# Antibody Fv designs against an IrrE N-terminal-like domain

The target was an IrrE N-terminal-like domain-containing protein from Bacillaceae, possibly represented here by a single domain.

Target sequence: MLYIRQVEEIIKDTLLEHQLDINYEINNKLPAPMSYNVSTNTVNFNYLQINGYMSKIKVNEPEENIVKIILYHEIGYYLTFKKHKHDLRTLMYGEDEEIEELKSVIETNAWNYGRAFVPDHLLETYDLVREKDESLLQGLR

Starting Fv: VH: QITLKESGPTLVKPTQTLTLTCTFSGFSLSTPGVGVSWIRQPPGKALEWLALIFYNDSKTNNPSLKSRLTVTKDTSKNQVVLTMTNMDPVDTATYYCARGESLGALDYWGQGTLVTVSS VL: DIQMTQSPSSLSTSVGDRVTITCRASQGIVFALAWYQQKPGKAPKLLIYEDDDLSSGVASRFSGSGSGTDFTFTISSLQPEDVATYFCQQYFRTPLTFGQGTKLEIK

This is the structural model for those sequences.
């Protein structure tokens, strides 16, 4: 089980390692472990959701590595919106069908871009977490 | 108009501490996402990144230089300061400061200052 | 650390020729590869960032391509003012690292 300060330190160190100016803050009302908010450039995290998530996925990894995997997916959202700025216009003004199709593409891009950050020994776990993850699919927030 | 300029001693003796100041204009280090890096280039050799400081005071030093490096900022003066301890002749190089944004290339560079380390 | 290996180390060619310089990263990189031009006695100038994006005010004869570990810098038609040393640089993971450079000369 990780404490709030441990989660914050993992997020801070990972972002700094990659020169990422992404804000991070606790959001105790977040219904997911983490989410990336493009309008505020912020990774929100919920400590209880993170620990609950780790209990549910039951992978054989140190807890800090699971926090990193969750974070890499959110960094993937950051890169997706940075490289595909026009997607924001579609999300705001598009038709319902168009928006749902785009959300699927954004999710795919986020996992793919995040994967580049993953050390080789964690790639299998990252892919397994991706397969199981329903709560991280909401990272457009 | 974005500009950066390095200032400090051009000659130091072995074992002395080097202090370099980067003074910049046309941007603020209080702006979210902005950072300043220090880079050096020995004569005729490749560039070596030394340190980075972001607007929020997050800092990273090149681990190959161990704890010889300290980087600080004074946002009100538009300055970043590099301190490098225990100088050696192999540290003779042109020292640059450069601006970069989060996950960004170094888009504006100072002119550089040559620092010679000899007795 | 991510090591950047550049080739060739030097290149001599004619005005109007196509120039290709390659850069290989020891680890995969996503949207964090830059190319710089450095003339003697001057600071580097950013030409290409995010693998293939042209920096503001840079001539369209310069381009970047590639992904992952293999990257290419191209000058479509060499001009006399392009005599310089060219460096690749990754900014994906600290420490930030540069290629050793390619000295470009005109015959």
């Amino acid at each position: 089980m990780l404490y709030i300060r441990q989660v914050e330190e993992i997020i801070k160190d990972t972002l700094l390692e990659h020169q990422l100016d992404i804000n991070y803050e606790i959001n105790n009302k977040l219904p997911a472990p983490m989410s990336y908010n493009v309008s505020t450039n912020t990774v929100n995290f919920n400590y209880l959701q993170i620990n609950g998530y780790m209990s549910k996925i039951k992978v054989n990894e140190p807890e800090e590595n699971i926090v990193k995997i969750i974070l890499y997916h959110e960094i993937g959202y950051y890169l997706t919106f940075k490289k595909h700025k026009h997607d924001l216009r579609t999300l705001m003004y598009g038709e319902d069908e168009e928006i749902e199709e785009l959300k699927s593409v954004i999710e795919t891009n986020a996992w793919n871009y995040g994967r580049a950050f993953v050390p080789d020994h964690l790639l299998e776990t990252y892919d397994l977490v991706r397969e199981k993850d329903e709560s991280l699919l909401q990272g457009l927030r | 108009q974005i500009t950066l300029k390095e200032s400090g001693p051009t000659l130091v003796k072995p074992t002395q501490t080097l202090t370099l100041t980067c003074t910049f204009s046309g941007f603020s280090l209080s702006t979210p996402g902005v950072g300043v890096s220090w880079i050096r280039q020995p004569p005729g050799k490749a560039l070596e990144w030394l340190a980075l400081i972001f607007y929020n005071d997050s800092k990273t030093n090149n681990p190959s230089l161990k704890s010889r490096l300290t980087v600080t900022k004074d946002t009100s003066k538009n300055q970043v300061v590099l301190t490098m301890t225990n100088m050696d002749p192999v540290d003779t190089a042109t020292y640059y400061c450069a601006r970069g944004e989060s996950l960004g290339a170094l888009d504006y560079w100072g002119q550089g200052t040559l620092v010679t380390v000899s007795s | 650390d991510i090591q950047m290996t550049q080739s060739p180390s030097s290149l001599s060619t004619s005005v109007g020729d196509r120039v290709t310089i390659t850069c290989r990263a020891s680890q995969g990189i996503v949207f964090a590869l830059a190319w710089y031009q450095q003339k003697p006695g001057k600071a580097p100038k950013l030409l290409i960032y995010e693998d293939d994006d042209l920096s503001s005010g840079v001539a369209s004869r310069f381009s970047g391509s590639g992904s992952g570990t293999d990257f290419t810098f191209t000058i479509s038609s060499l001009q006399p003012e392009d005599v310089a040393t060219y460096f690749c640089q990754q900014y994906f993971r600290t420490p930030l690292t540069f290629g050793q450079g390619t000295k470009l000369e005109i015959k």

The site spanned a target loop around Q19, L20 and D21, a helical stretch carrying Y78, L79, K82 and K83, and a largely hydrophobic patch around Y113, A116 and F117. Numbering is sequential along each chain and follows no antibody scheme. All structures and effects on binding were computed predictions, and none was measured.

## 1. Heavy-chain F54W

The predicted effect of heavy-chain F54W on binding was detrimental. In the starting Fv, this CDR-H2 phenylalanine lay against target L16 and Q19. With tryptophan, the complex could not be modelled reliably. The larger ring may have been hard to accommodate in this particular background, and the starting Fv remained the running best.

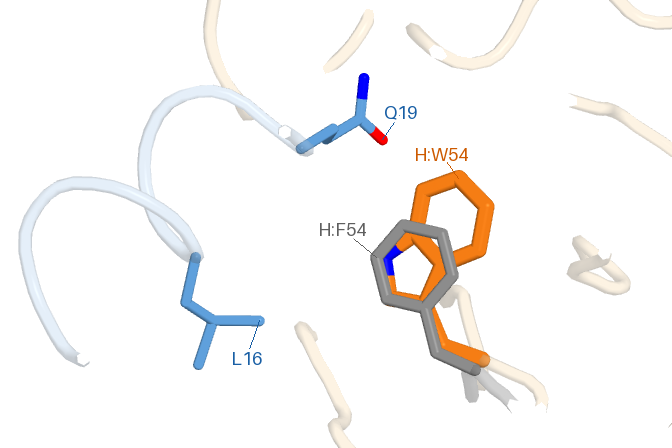
Heavy-chain F54W, with the old side chain in gray, the new one in orange, and target L16 and Q19 in blue. Throughout, dashed lines are the polar contacts of just the one model drawn; a bond that most other predictions lack is treated as absent in the text.

## 2. Heavy-chain K59G

Heavy-chain K59G was annotated as affinity-preserving in the prediction. This CDR-H2 position only grazed target L16, whether it held lysine or glycine, so the long, charged side chain probably contributed little. The replacement was not kept.

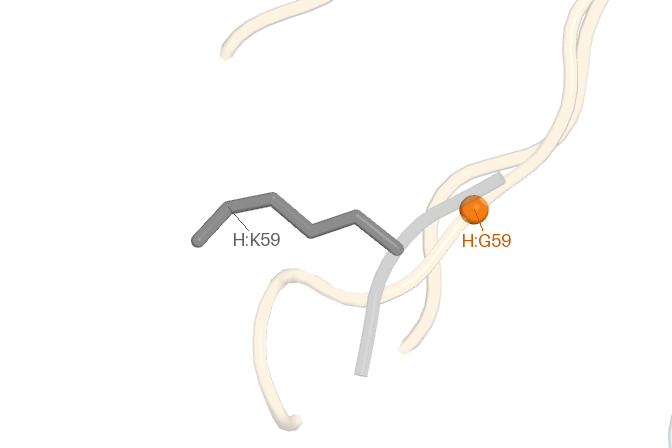
Heavy-chain K59G, with no target residue near enough to be drawn.

## 3. Heavy-chain G33H + S58L + light-chain F92K

I read heavy-chain G33H + S58L + light-chain F92K as a predicted loss for binding. Beforehand, the heavy-chain G33 backbone hydrogen-bonded to target D21, and heavy-chain S58 brushed target L16. Light-chain F92 in CDR-L3 rested on target H18, A116 and F117, with a backbone hydrogen bond to H18.

The design had no dependable bound structure and was dropped. Placing a charge against a hydrophobic patch was a plausible cause, although the replacements were not separated.

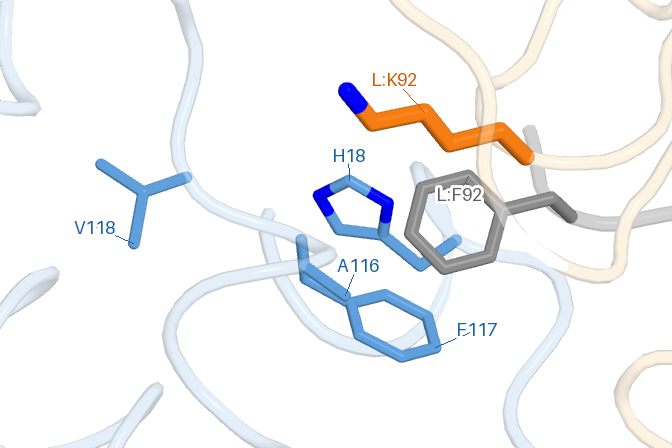
Light-chain F92K beside target H18, A116, F117 and V118.

## 4. Light-chain F92N

Light-chain F92N had a detrimental effect on computed binding. It exchanged the ring covering target H18, A116 and F117 for a small polar amide, and the Fv could no longer be placed with confidence. This suggested that the patch needed a nonpolar partner. The running best was unchanged.

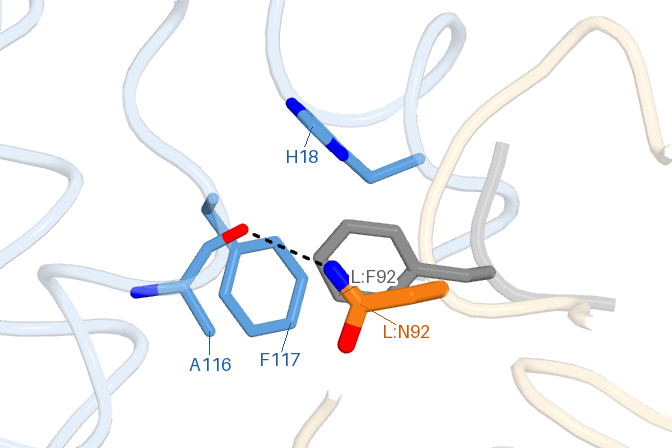
Light-chain F92N beside target H18, A116 and F117.

## 5. Light-chain V30F + R93N

Light-chain V30F + R93N was predicted to be affinity-lowering. V30 in CDR-L1 had touched target A116, while R93 in CDR-L3 had lain along target E17 and H18 and formed a salt bridge with E17. No convincing complex emerged, and the pair was discarded. Crowding by phenylalanine or loss of the positive charge could each have been responsible.

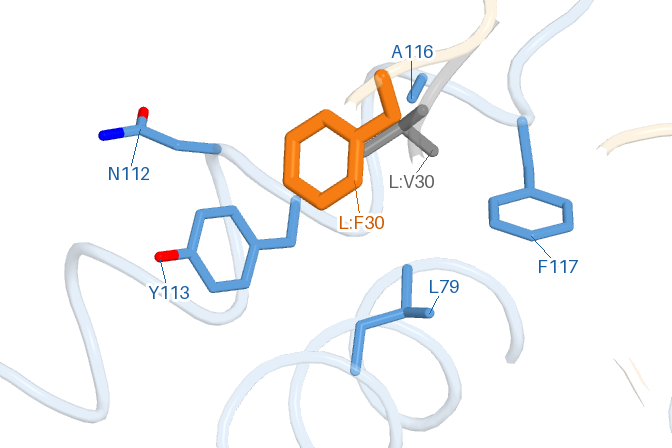
Light-chain V30F among target L79, N112, Y113, A116 and F117.

## 6. Light-chain F31I

As I saw it, light-chain F31I was a loss for modelled binding. The CDR-L1 ring had packed against target K83 and Y113, and with isoleucine the binding mode became uncertain. A flat aromatic face probably suited the lysine's hydrocarbon stem and the tyrosine ring better than a branched side chain did. F31 stayed.

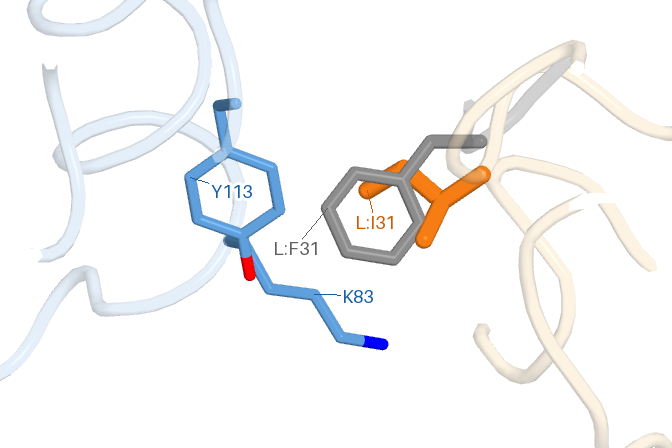
Light-chain F31I beside target K83 and Y113.

## 7. Heavy-chain G33T

The effect of heavy-chain G33T on predicted binding was strongly favorable. Threonine kept the CDR-H1 backbone hydrogen bond to target D21, and the differences appeared elsewhere. Heavy-chain T60 gained a hydrogen bond to target Q19, light-chain V30 reached target Y113, and light-chain E50 gained a backbone hydrogen bond to target K83. Heavy-chain L52 and F54 lost their packing against target Q19, and F54 also left target L16.

Threonine restricts the backbone more than glycine does, so it may have shifted how the Fv sat. This design became the running best.

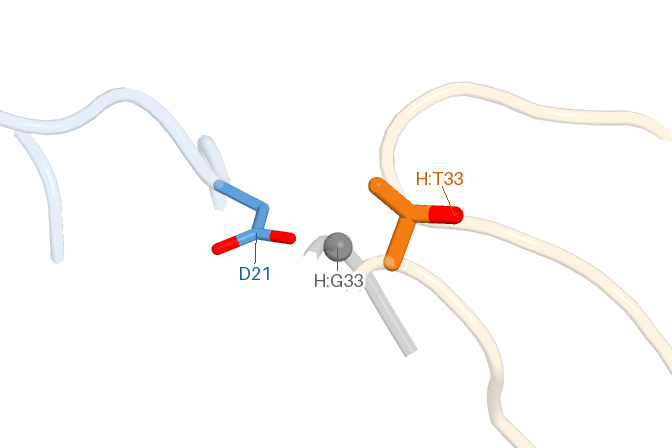
Heavy-chain G33T beside target D21.

## 8. Light-chain F92L

Light-chain F92L was annotated as sharply affinity-lowering in the prediction. Like phenylalanine, leucine contacted target A116 and F117. It also made a backbone hydrogen bond to target H18, and light-chain V30 picked up target A116. These contacts did not explain the drop. The design was set aside.

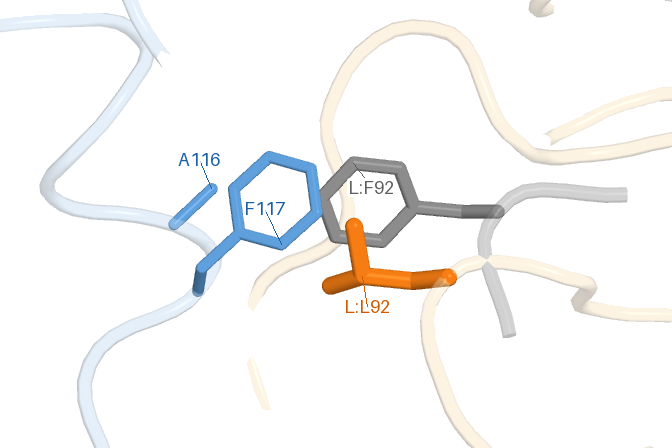
Light-chain F92L beside target A116 and F117.

## 9. Heavy-chain P32T + light-chain D51A + F92L

I took heavy-chain P32T + light-chain D51A + F92L to be a gain for predicted binding. Neither heavy-chain position 32 in CDR-H1 nor light-chain position 51 in CDR-L2 held a lasting target contact, before or after. Light-chain L92 kept target F117 but lost A116. The heavy-chain T33 bond to target D21 also disappeared, as did packing between light-chain V30 and target L79.

Since F92L alone had fared badly, one or both companions apparently compensated, perhaps through loop shape. All three replacements entered the running best.

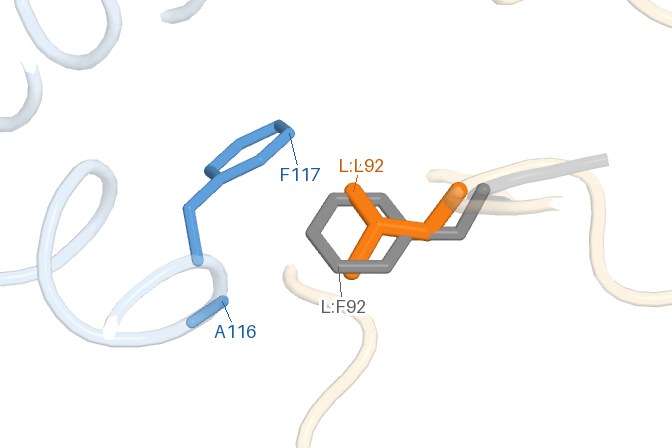
Light-chain F92L with target A116 and F117.

## 10. Heavy-chain S30T + F54W + light-chain V30A

The computed effect of heavy-chain S30T + F54W + light-chain V30A on binding was neutral. Heavy-chain position 30 remained without a stable contact, and W54 only skimmed target Q19, as F54 now did. That looser fit may explain why tryptophan was tolerated here, unlike in design 1.

Light-chain A30 retained valine's contact with target Y113. New packing of heavy-chain T33 against target D21 and light-chain L92 against target A116 brought no net benefit, and nothing was carried forward.

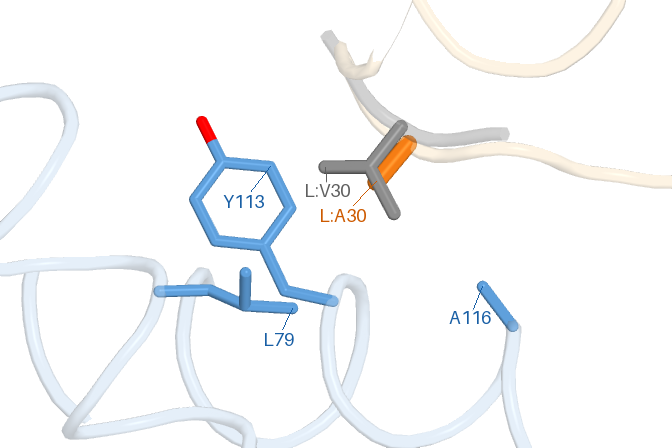
Light-chain V30A beside target L79, Y113 and A116.

## 11. Heavy-chain G35A + F54W + E101K

Heavy-chain G35A + F54W + E101K was predicted to be affinity-preserving. Position 35 in CDR-H1 had no persistent contact either way, W54 settled against target Q19, and K101 in CDR-H3 lost glutamate's faint contact with target K82.

Heavy-chain T33 gained target D21 and light-chain L92 gained target A116, while heavy-chain Y55 released target D21 and heavy-chain L103 left target Y78. Gains and losses may have cancelled, and the running best stood.

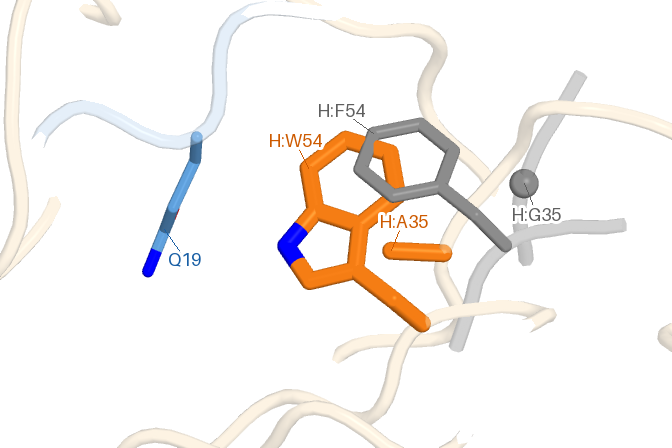
Heavy-chain F54W + G35A with target Q19.

## 12. Heavy-chain S102T + light-chain R93K

To my eye, heavy-chain S102T + light-chain R93K was a non-event for predicted binding. In CDR-H3, threonine still touched target D21 but lacked serine's hydrogen bonds to the backbone of target Q19 and D21. Light-chain R93 by now bonded to the target A116 backbone, and lysine, also a positively charged donor, did the same. Neither replacement was kept.

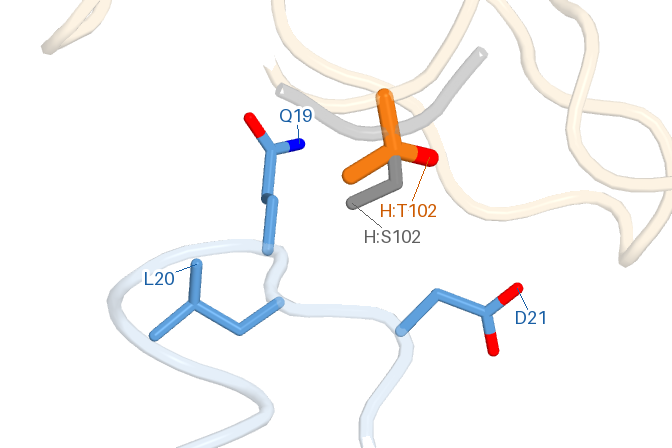
Heavy-chain S102T beside target Q19, L20 and D21.

## 13. Light-chain F31Q + D53Y

The effect of light-chain F31Q + D53Y on modelled binding was severely detrimental. F31 had nestled among target L79, K83 and Y113, and D53 in CDR-L2 had formed a salt bridge with target K83. The design gave no trustworthy complex and was rejected. It removed both a packing partner and a countercharge for that lysine, and either loss could have mattered.

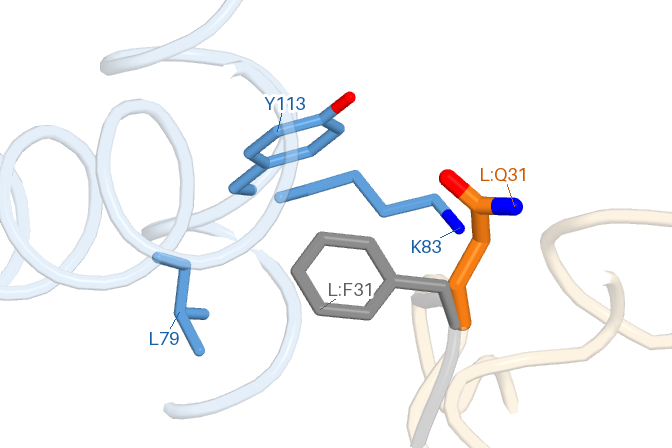
Light-chain F31Q laid onto the earlier design's pose, with target L79, K83 and Y113.

## 14. Light-chain G28E + F31I + E50D

Light-chain G28E + F31I + E50D was annotated as strongly affinity-lowering in the computation. E28 packed against target A116, which glycine had hardly reached. I31 kept target K83 but lost L79 and Y113. The shorter D50 preserved the salt bridge to target K82, without glutamate's packing there or its backbone bond to target K83.

Light-chain D53 switched its salt bridge from target K83 to K85, and heavy-chain L103 lost its backbone bond to target K82. Added contacts from heavy-chain F54 to target Q19 and light-chain V30 to target L79 did not compensate. Design 6 made F31I a suspect, though its share here was unresolved. The running best was retained.

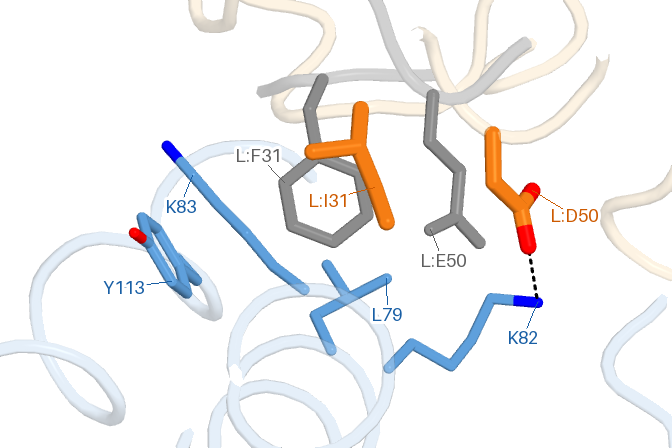
Light-chain F31I + E50D among target L79, K82, K83 and Y113.

## 15. Heavy-chain F54W + S58A + A105P

I counted heavy-chain F54W + S58A + A105P as a non-event for computed binding. Position 54 stayed at the fringe of target Q19, and A58 gave up serine's hydrogen bond to that residue. Position 105 in CDR-H3 had no stable contact in either form, while heavy-chain T33 gained packing against target D21. The S58 bond seemed dispensable in this combination, which was not adopted.

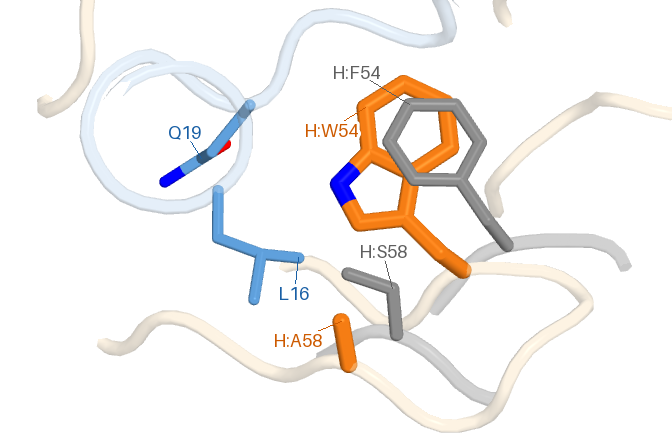
Heavy-chain F54W + S58A beside target L16 and Q19.

## 16. Heavy-chain S30T + T33G + T60S

Heavy-chain S30T + T33G + T60S had a neutral effect on predicted binding. Position 30 again made no steady contact. Glycine restored the backbone hydrogen bond to target D21, which T33 had only been grazing, while S60 lost threonine's bond to target Q19. These changes may have balanced, or T33 may have mattered less by this stage. The running best did not change.

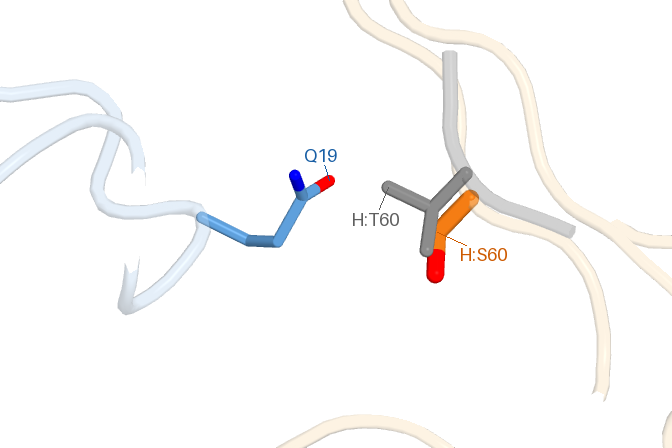
Heavy-chain T60S beside target Q19.

## 17. Heavy-chain A105P + light-chain V30A

Heavy-chain A105P + light-chain V30A was predicted to be affinity-enhancing. Proline, like the alanine before it, made no lasting target contact, and light-chain A30 kept target Y113. Elsewhere, heavy-chain F54 closed onto target Q19, light-chain L92 reached target A116, and light-chain R93 gained a hydrogen bond to the target F117 backbone.

A stiffer CDR-H3 and a smaller CDR-L1 side chain may together have allowed a closer fit. Each replacement had appeared in a neutral combination, so neither could be credited alone. Both were kept.

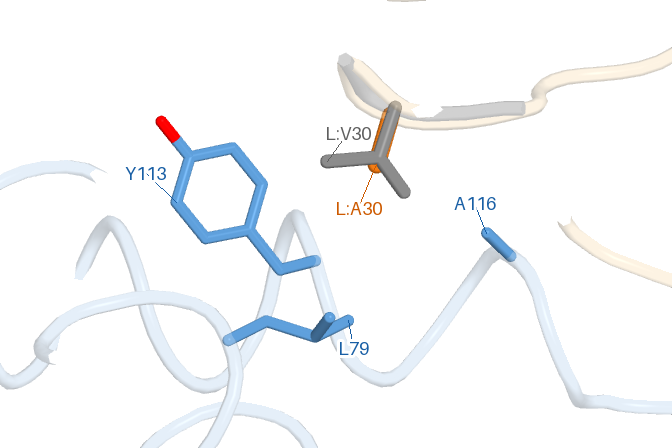
Light-chain V30A with target L79, Y113 and A116.

## Final design and the target's preferences

Design 17 was the overall best, with a confidently modelled interface and far better predicted binding than the start. It carried heavy-chain P32T + G33T + A105P and light-chain V30A + D51A + F92L.

Final Fv: VH: QITLKESGPTLVKPTQTLTLTCTFSGFSLSTTTVGVSWIRQPPGKALEWLALIFYNDSKTNNPSLKSRLTVTKDTSKNQVVLTMTNMDPVDTATYYCARGESLGPLDYWGQGTLVTVSS VL: DIQMTQSPSSLSTSVGDRVTITCRASQGIAFALAWYQQKPGKAPKLLIYEADDLSSGVASRFSGSGSGTDFTFTISSLQPEDVATYFCQQYLRTPLTFGQGTKLEIK

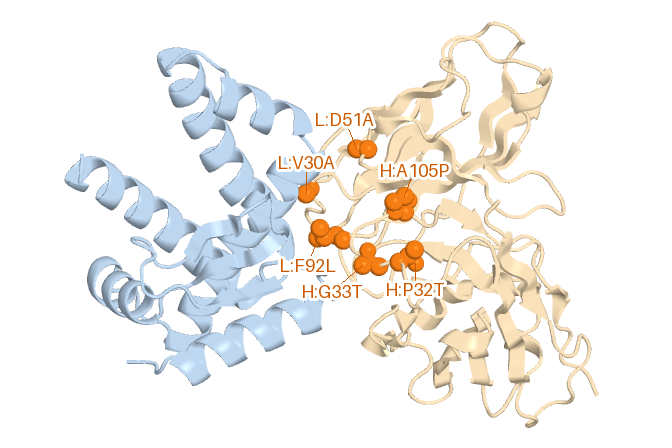
The whole final complex, with the target in pale blue, the Fv in pale orange, and side chains that differ from the start as orange spheres.

The predictions favored an aromatic ring at light-chain 31 against target L79, K83 and Y113, and a hydrophobic residue at light-chain 92 against target A116 and F117. Leucine served there only with accompanying replacements. Heavy-chain L103 added nonpolar packing against target L20, Y78 and F117.

Around this core, the favored design met target K82 and K83 with acidic light-chain E50, D52 and D53, and the target backbone from A116 to V118 with basic light-chain R93. Hydroxyl-bearing heavy-chain S58, T60 and S102 bonded to target Q19, and heavy-chain Y55 to target D21, although each of these contacts was lost in some neutral design.

The predicted gains came with modest loop replacements that added no direct contacts of their own. The predictions disfavored polar or charged residues at light-chain 92 and loss of the ring at light-chain 31. With less certainty, because these were only tried in combinations, they also argued against bulk at light-chain 30, removing the charge at light-chain 53 or 93, and shortening light-chain E50.